# A nanobody against a DNA primase

An arginine beside a tryptophan marks this site on a Hyphomicrobiales DNA primase. Its charged tip can form salt bridges and hydrogen bonds, while its long stem offers a packing surface.

The target, possibly one domain of the protein: MKRRRINFERVASAALAAAPSIVSRWLPDGRREGVEWVARNPKRGDRRHGSLKINLSTGKWADFATGDGGRDLVALAAFLFDLKQPEAAEKVAGMLGVMAYDD

The starting nanobody: EVQLLESGGGEVQPGGSLRLSCAASGSTFSKYDMSWYRQAPGKQREWVSTIQSSGSILYAESVKGRFTISRDNAKNTLYLQMSSLRAEDTAVYYCARFNGKKGPGLLPEDYWGQGTLVTVKP

A model of the two together, with the target as the first chain:
């Protein structure tokens, strides 16, 4: 049985297409400000509102208080839930009903 | 345990309308976000719309202005009113409830319906 390879680009693309639904679920205390979802970073006792920003058009995100950031919502899942990239991709794909693996 | 049953699919001409329904079993329907997804032949499943337990509504860009999601918590039923249908809307439409908490936790499991076929004739 051959080991399947994760298609990170497919999962990240599917996540971006559903970005408004995803960020509102993961970061319910945030709000939409233009093209961004703006929220507190839940991994810290951060009392500053708006330090974590996710661009809903590109999937890029950053926490301007800590310098953490990433290129897509798979990386955001890995950050928020303390997962390695492959595990984050598998869980995001499952949430979205898409195939995580190459054929 | 949750069971989701879609209905309302069928054949329609371009520009036509259909209303999909999803009957949910169980006593906690109102506490969960509900979504529609679709899967065209040979393609990956794609997100269409979500209505949150709060009543907040989100749409994929490809369906904005043409589709309307709604829910009736008293009847445990999710709806999708589709209008201005196009050939690219042809797909099996799935109702979904994601079994995750609001907040940073990942969803541990997903509940999907069996799907209802929508065909927009050329």
């Amino acid at each position: 049985m051959k080991r399947r390879r994760i298609n990170f680009e497919r999962v990240a693309s599917a996540a971006l297409a559903a970005a408004p639904s995803i960020v509102s679920r993961w970061l319910p205390d945030g709000r939409r400000e233009g093209v961004e979802w703006v929220a507190r970073n839940p991994k810290r006792g951060d009392r500053r509102h708006g330090s974590l920003k996710i661009n809903l058009s590109t999937g890029k995100w950053a926490d301007f208080a800590t310098g953490d950031g990433g290129r897509d919502l798979v990386a955001l899942a890995a950050f928020l839930f303390d997962l390695k990239q492959p595990e984050a991709a598998e869980k995001v794909a499952g949430m979205l009903g898409v195939m995580a693996y190459d054929d | 345990e949750v069971q989701l049953l879609e209905s309302g699919g069928g054949e329609v001409q371009p520009g036509g309308s259909l209303r999909l329904s999803c009957a949910a079993s169980g006593s906690t329907f109102s506490k969960y976000d509900m979504s529609w997804y679709r899967q065209a032949p040979g393609k990956q499943r794609e997100w269409v719309s979500t209505i949150q337990s709060s009543g907040s509504i989100l749409y994929a860009e490809s369906v904005k202005g043409r589709f309307t999601i709604s829910r009736d918590n008293a009847k445990n039923t999710l709806y999708l009113q589709m209008s201005s249908l196009r050939a690219e809307d042809t797909a099996v439409y799935y109702c979904a409830r994601f079994n995750g908490k609001k907040g940073p936790g990942l969803l541990p499991e997903d509940y999907w319906g069996q799907g209802t076929l929508v065909t927009v004739k050329p």

All structures and binding changes here are computed predictions, with no measurement to confirm them. Numbering is sequential along each chain and follows no antibody scheme. Each candidate makes substitutions in the working design, the best nanobody so far, and is compared with it.

## 1. Q52D

Binder Gln52 lies in CDR2; its contacts are unknown because the starting design cannot be placed reliably on the target. With aspartate, predicted binding is reduced. Placement remains uncertain, leaving no structural explanation.

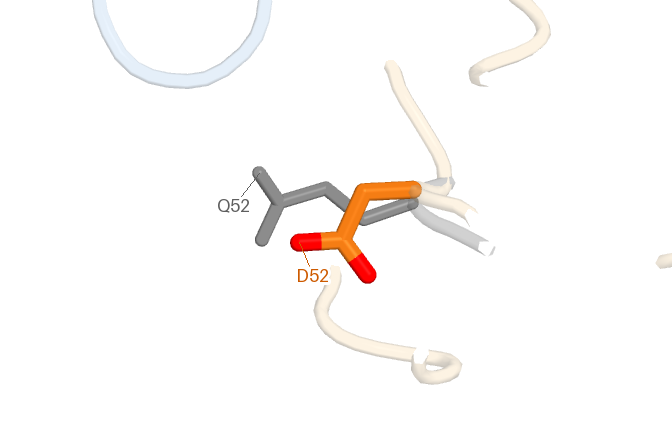
Q52D is overlaid on the new pose, old side chain gray and new orange, with no target residue (otherwise blue) near enough to draw. Each close-up shows one of several predicted models, with close polar atoms joined by dashes; the text follows the consensus of the predictions, so the two can differ.

## 2. F98D

Binder Phe98 in CDR3, its contacts also unknown, becomes aspartate. Predicted binding is reduced. No dependable pose emerges, so the value of the ring can only be guessed.

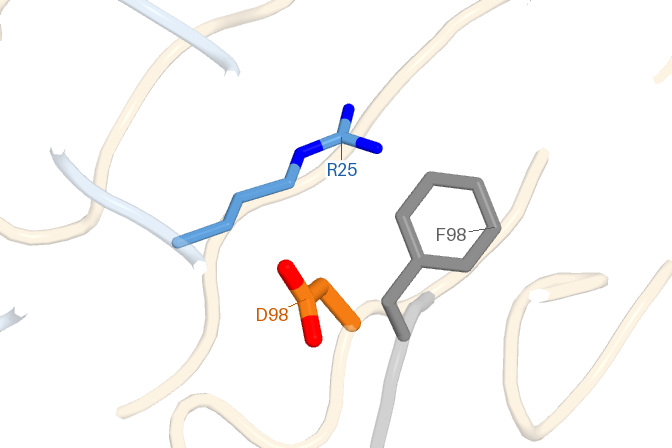
F98D is overlaid on the new pose beside target Arg25.

## 3. G100N and D110N

Binder Gly100 and Asp110, CDR3 residues without established contacts, both become asparagine. Predicted binding is greatly improved, and this becomes the working design.

A defined pose appears, in which Asn110 hydrogen-bonds to target Arg25 and the backbone of target Met95, while Asn100 makes no lasting contact. This suggests a role for the amide at 110, although the pair cannot apportion credit.

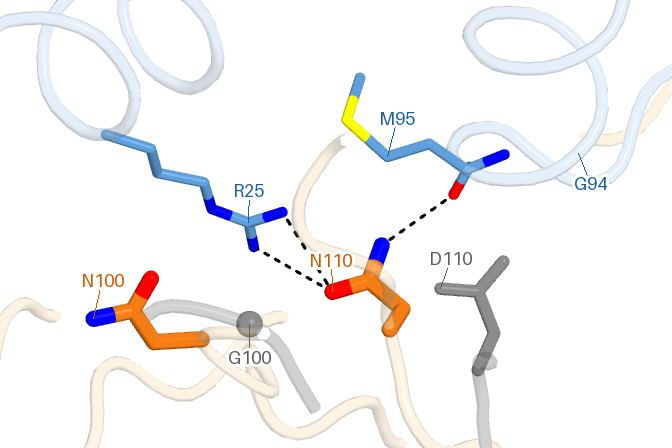
D110N and G100N appear with target Arg25, Gly94 and Met95.

## 4. F98I and G105E

In CDR3, Phe98 rests against target Arg25, and Gly105 grazes target Phe81, Leu83 and Lys91. Replacing both leaves predicted binding sharply reduced.

Ile98 still meets Arg25, but Glu105 finds no steady partner. Despite new contacts elsewhere, binder Leu107 loses target Met95 and binder Pro108 loses target Phe81. Either substitution might disturb the loop's hydrophobic packing.

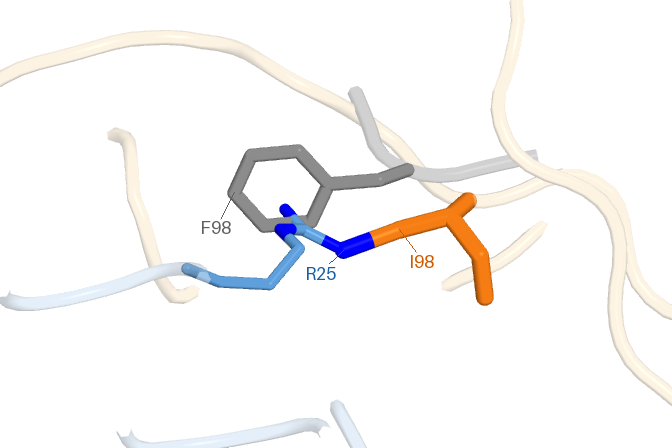
F98I is shown beside target Arg25.

## 5. L107E

Leu107 in CDR3 nestles against target Phe81, Lys91 and Met95. With glutamate, predicted binding is greatly reduced. Glu107 holds no contact and the pose shifts. A charge probably suits this largely nonpolar patch poorly, even with a lysine nearby.

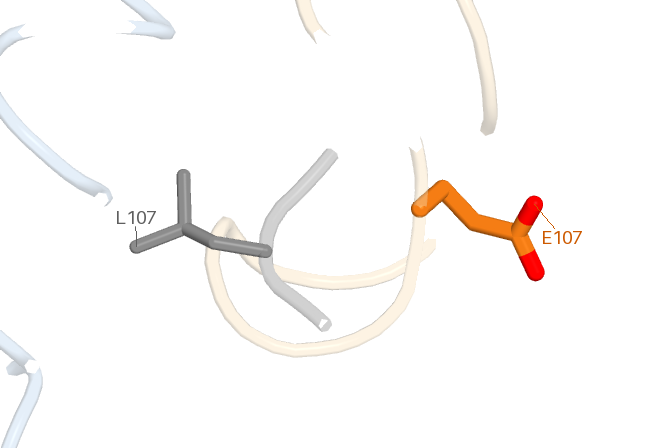
L107E is overlaid on the new pose, with no target residue in drawing range.

## 6. S54G

Ser54 in CDR2 has no consistent target partner. Predicted binding is essentially unchanged with glycine, and the working design keeps serine. Gly54 makes no steady contact either, suggesting a peripheral position.

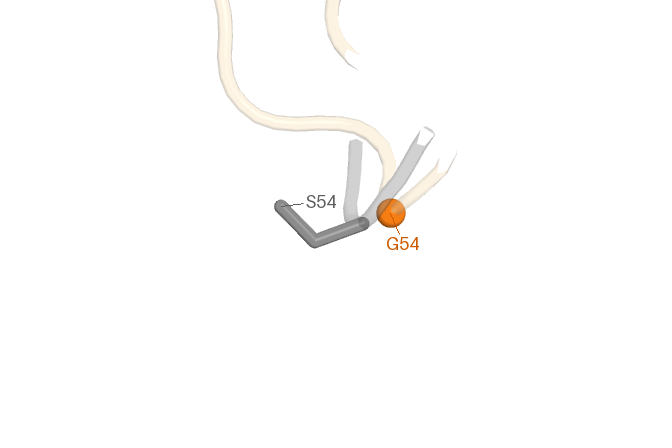
S54G appears with no target residue in drawing range.

## 7. T50S and N110W

Thr50 in CDR2 hydrogen-bonds to target Ser21, while Asn110 in CDR3 bonds to target Arg25 and the Met95 backbone. Predicted binding is strongly reduced by the pair, and no reliable pose remains. Tryptophan may be too bulky for the amide's place, but its effect cannot be separated from that of T50S.

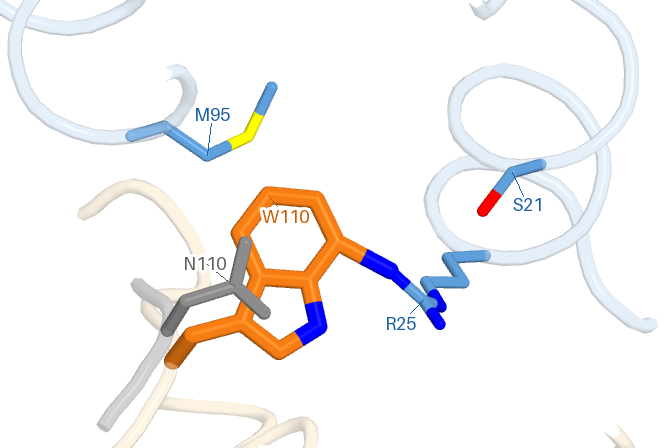
N110W is shown with target Ser21, Arg25 and Met95.

## 8. T50I

Binder Thr50, the hydrogen-bond partner of target Ser21, now changes alone. Predicted binding is reduced. Ile50 presses against target Ser21 and Arg25, and binder Ser35 loses its bond to Arg25. Added packing apparently fails to repay the lost polar contacts.

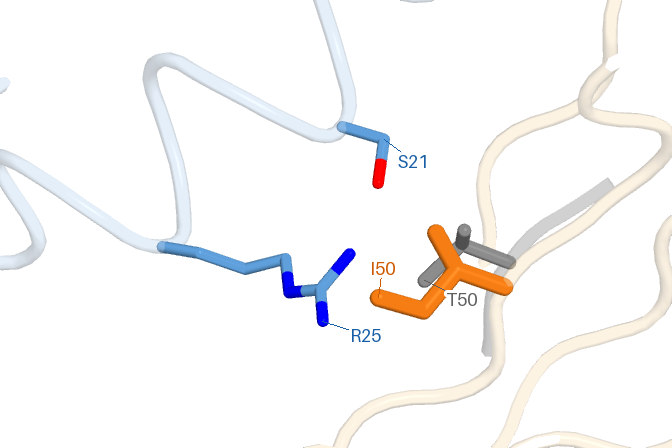
T50I appears beside target Ser21 and Arg25.

## 9. G105W

Binder Gly105, lightly brushing target Phe81, Leu83 and Lys91, becomes tryptophan. Predicted binding is greatly reduced. The candidate has no trustworthy pose; the loop may need glycine's small size or backbone freedom.

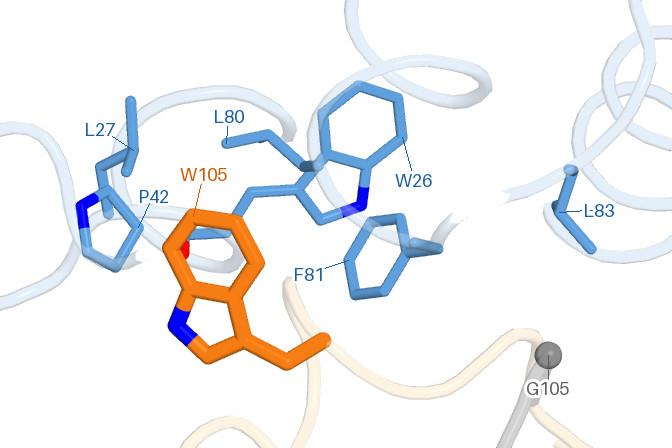
G105W is laid onto the earlier pose near target Trp26, Leu80, Phe81 and Leu83.

## 10. G105F and L106M

Binder Gly105 changes along with its CDR3 neighbour Leu106, both just reaching target Phe81. Predicted binding is again much reduced, and placement becomes uncertain. Crowding at 105 would fit all three replacements of that glycine, though L106M may contribute.

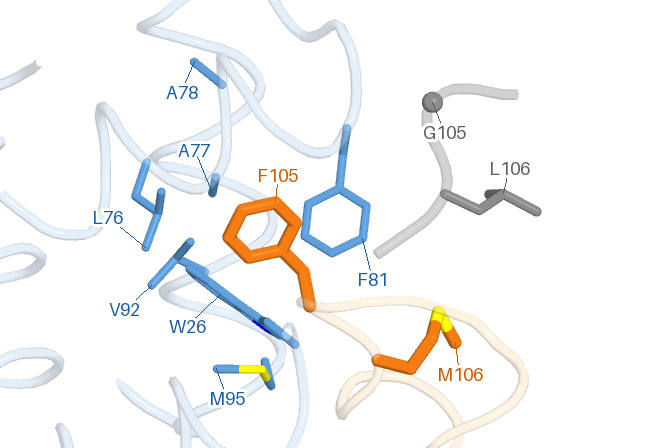
G105F and L106M are laid onto the earlier pose near target Trp26, Phe81, Val92 and Met95.

## 11. P104S

Pro104 in CDR3 makes no persistent target contact. With serine, predicted binding is improved, and the substitution joins the working design.

Ser104 also lacks a partner, but binder Asp33 gains a salt bridge to target Arg25, binder Lys102 packs against that arginine, and binder Phe98 reaches target Met95. Binder Ser35 and Asn110 give up their bonds to Arg25. Removing proline's constraint plausibly lets the loop settle differently.

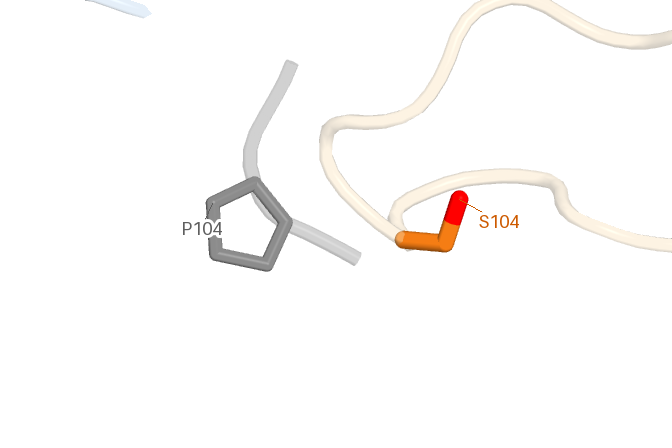
P104S is overlaid on the new pose, with no target residue near enough to draw.

## 12. D33E

Asp33 in CDR1, salt-bridged to target Arg25, is lengthened by one carbon. Predicted binding is reduced.

Glu33 keeps the bridge and adds packing on Arg25, and hydrogen bonds form elsewhere. However, binder Phe98, Lys102 and Pro108 lose target Met95, Arg25 and Trp26, respectively. The shorter acid seems more compatible with CDR3 packing.

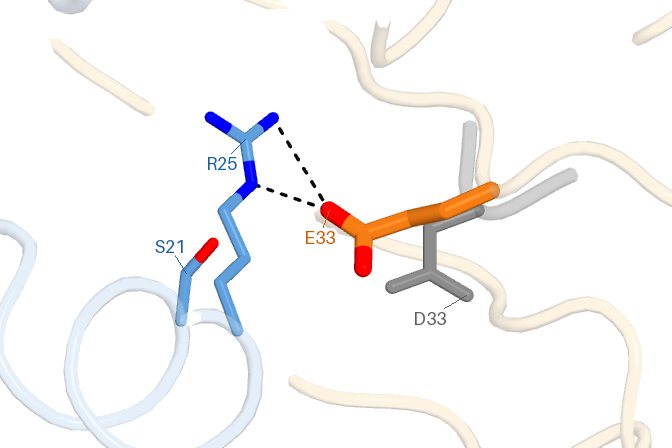
D33E is shown with target Ser21 and Arg25.

## 13. F98M and N100L

In CDR3, Phe98 lies against target Arg25 and Met95, while Asn100 only skims Arg25. Together, the substitutions leave predicted binding reduced.

Met98 retains only Arg25, Leu100 has no steady contact, and binder Lys102 leaves the arginine. A ring may span the two target residues better, but neither substitution is tested alone.

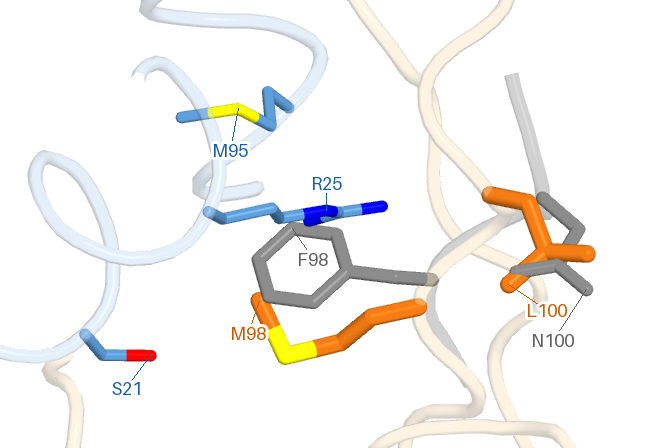
F98M and N100L appear with target Ser21, Arg25 and Met95.

## 14. L107I

Binder Leu107, seated on target Phe81, Lys91 and Met95, becomes its isomer. Predicted binding is greatly reduced. Ile107 loses all three partners, and other CDR3 packing is lost too. Since both glutamate and isoleucine disengage, shape probably matters here as well as hydrophobicity.

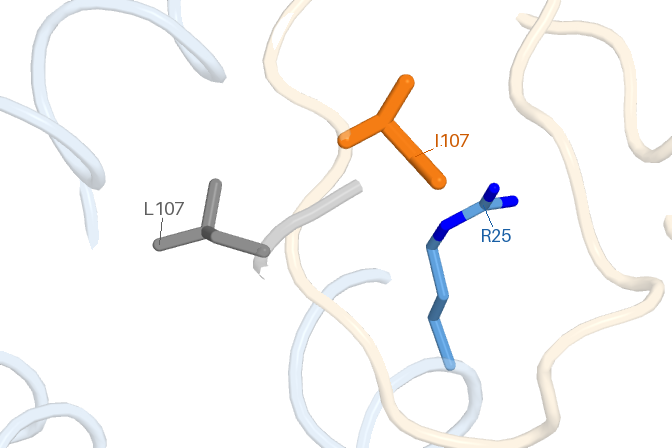
L107I is overlaid on the new pose with target Arg25.

## 15. K102Y

Lys102 in CDR3 leans on target Arg25. With tyrosine, predicted binding is sharply reduced. Tyr102 hydrogen-bonds to the Arg25 backbone and touches target Phe81, while binder Phe98 loses target Met95. That loss may matter, but the contacts do not readily explain so large an effect.

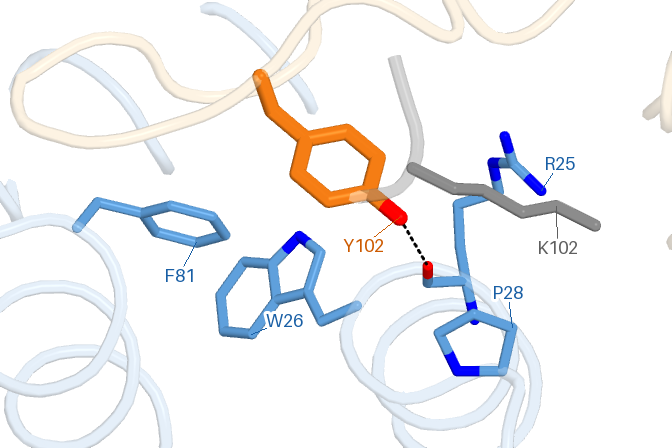
K102Y is overlaid on the new pose with target Arg25, Trp26, Pro28 and Phe81.

## 16. N99I and P108Y

In CDR3, Asn99 has no stable target contact, whereas Pro108 fits against target Trp26 and Met95. Predicted binding is strongly reduced when both change.

Ile99 remains unengaged. Tyr108 keeps Trp26 but trades Met95 for target Arg25, which binder Lys102 no longer touches. Compact proline may fit better, though N99I could also alter the loop.

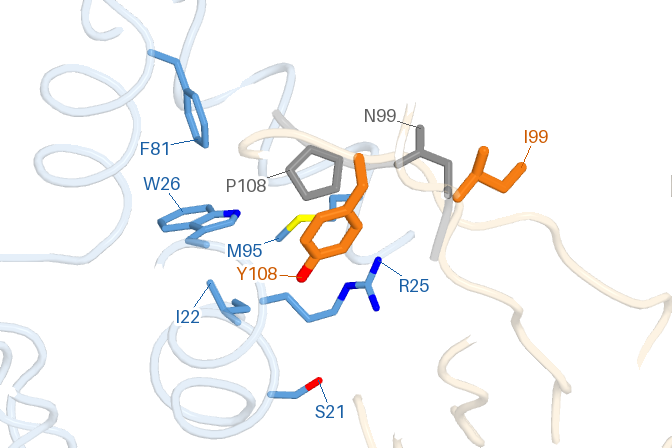
P108Y and N99I appear near target Arg25, Trp26, Phe81 and Met95.

## 17. N110D

Binder Asn110, hydrogen-bonded to the backbone of target Met95, returns to aspartate. Predicted binding is reduced.

Asp110 makes no steady contact, the pose shifts, and the salt bridge from binder Asp33 to target Arg25 disappears. This candidate isolates position 110, where asparagine probably donates a hydrogen bond that charged aspartate cannot.

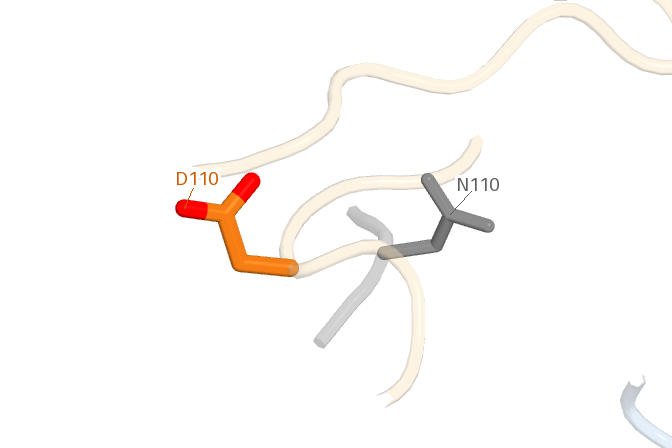
N110D is overlaid on the new pose, with no target residue in drawing range.

## What this target wants from a binder

Candidate 11 is the overall best, carrying G100N, P104S and D110N, with predicted binding greatly improved over the start.

Its sequence: EVQLLESGGGEVQPGGSLRLSCAASGSTFSKYDMSWYRQAPGKQREWVSTIQSSGSILYAESVKGRFTISRDNAKNTLYLQMSSLRAEDTAVYYCARFNNKKGSGLLPENYWGQGTLVTVKP

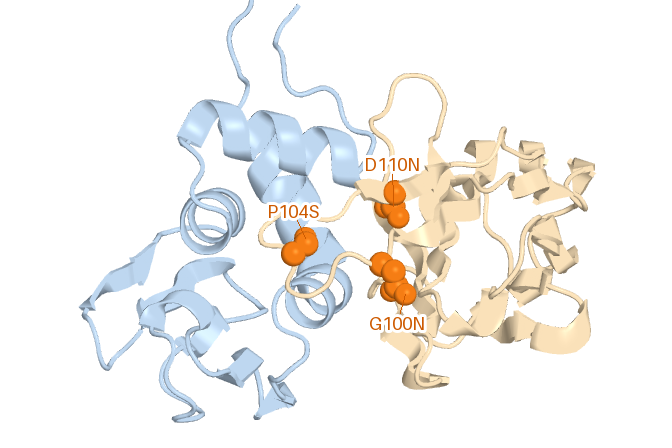
The final complex shows the target in pale blue, the binder in pale orange and the side chains of G100N, P104S and D110N as orange spheres.

The predictions favor surrounding target Arg25 with a short acid at binder position 33 and packing from binder Phe98 and Lys102. On the nonpolar patch of target Trp26, Phe81 and Met95, they favor leucine at binder position 107 and probably proline at 108, with an amide at 110 for the Met95 backbone.

Polar binder residues Thr50 and Gln52 hydrogen-bond to target Ser21 and Ser24. Framework residues Tyr37, Gln44, Arg45, Trp47 and Trp112, along with Leu58 in CDR2, extend the modelled interface, although no candidate varies them.

Within CDR3, the predictions prefer serine to proline at 104 and favor keeping glycine at 105. They argue against acids at 52, 98, 107 and 110, bulk at 105, tyrosine at 102 and isoleucine at 50. Even conservative substitutions at 33 and 107 reduce predicted binding.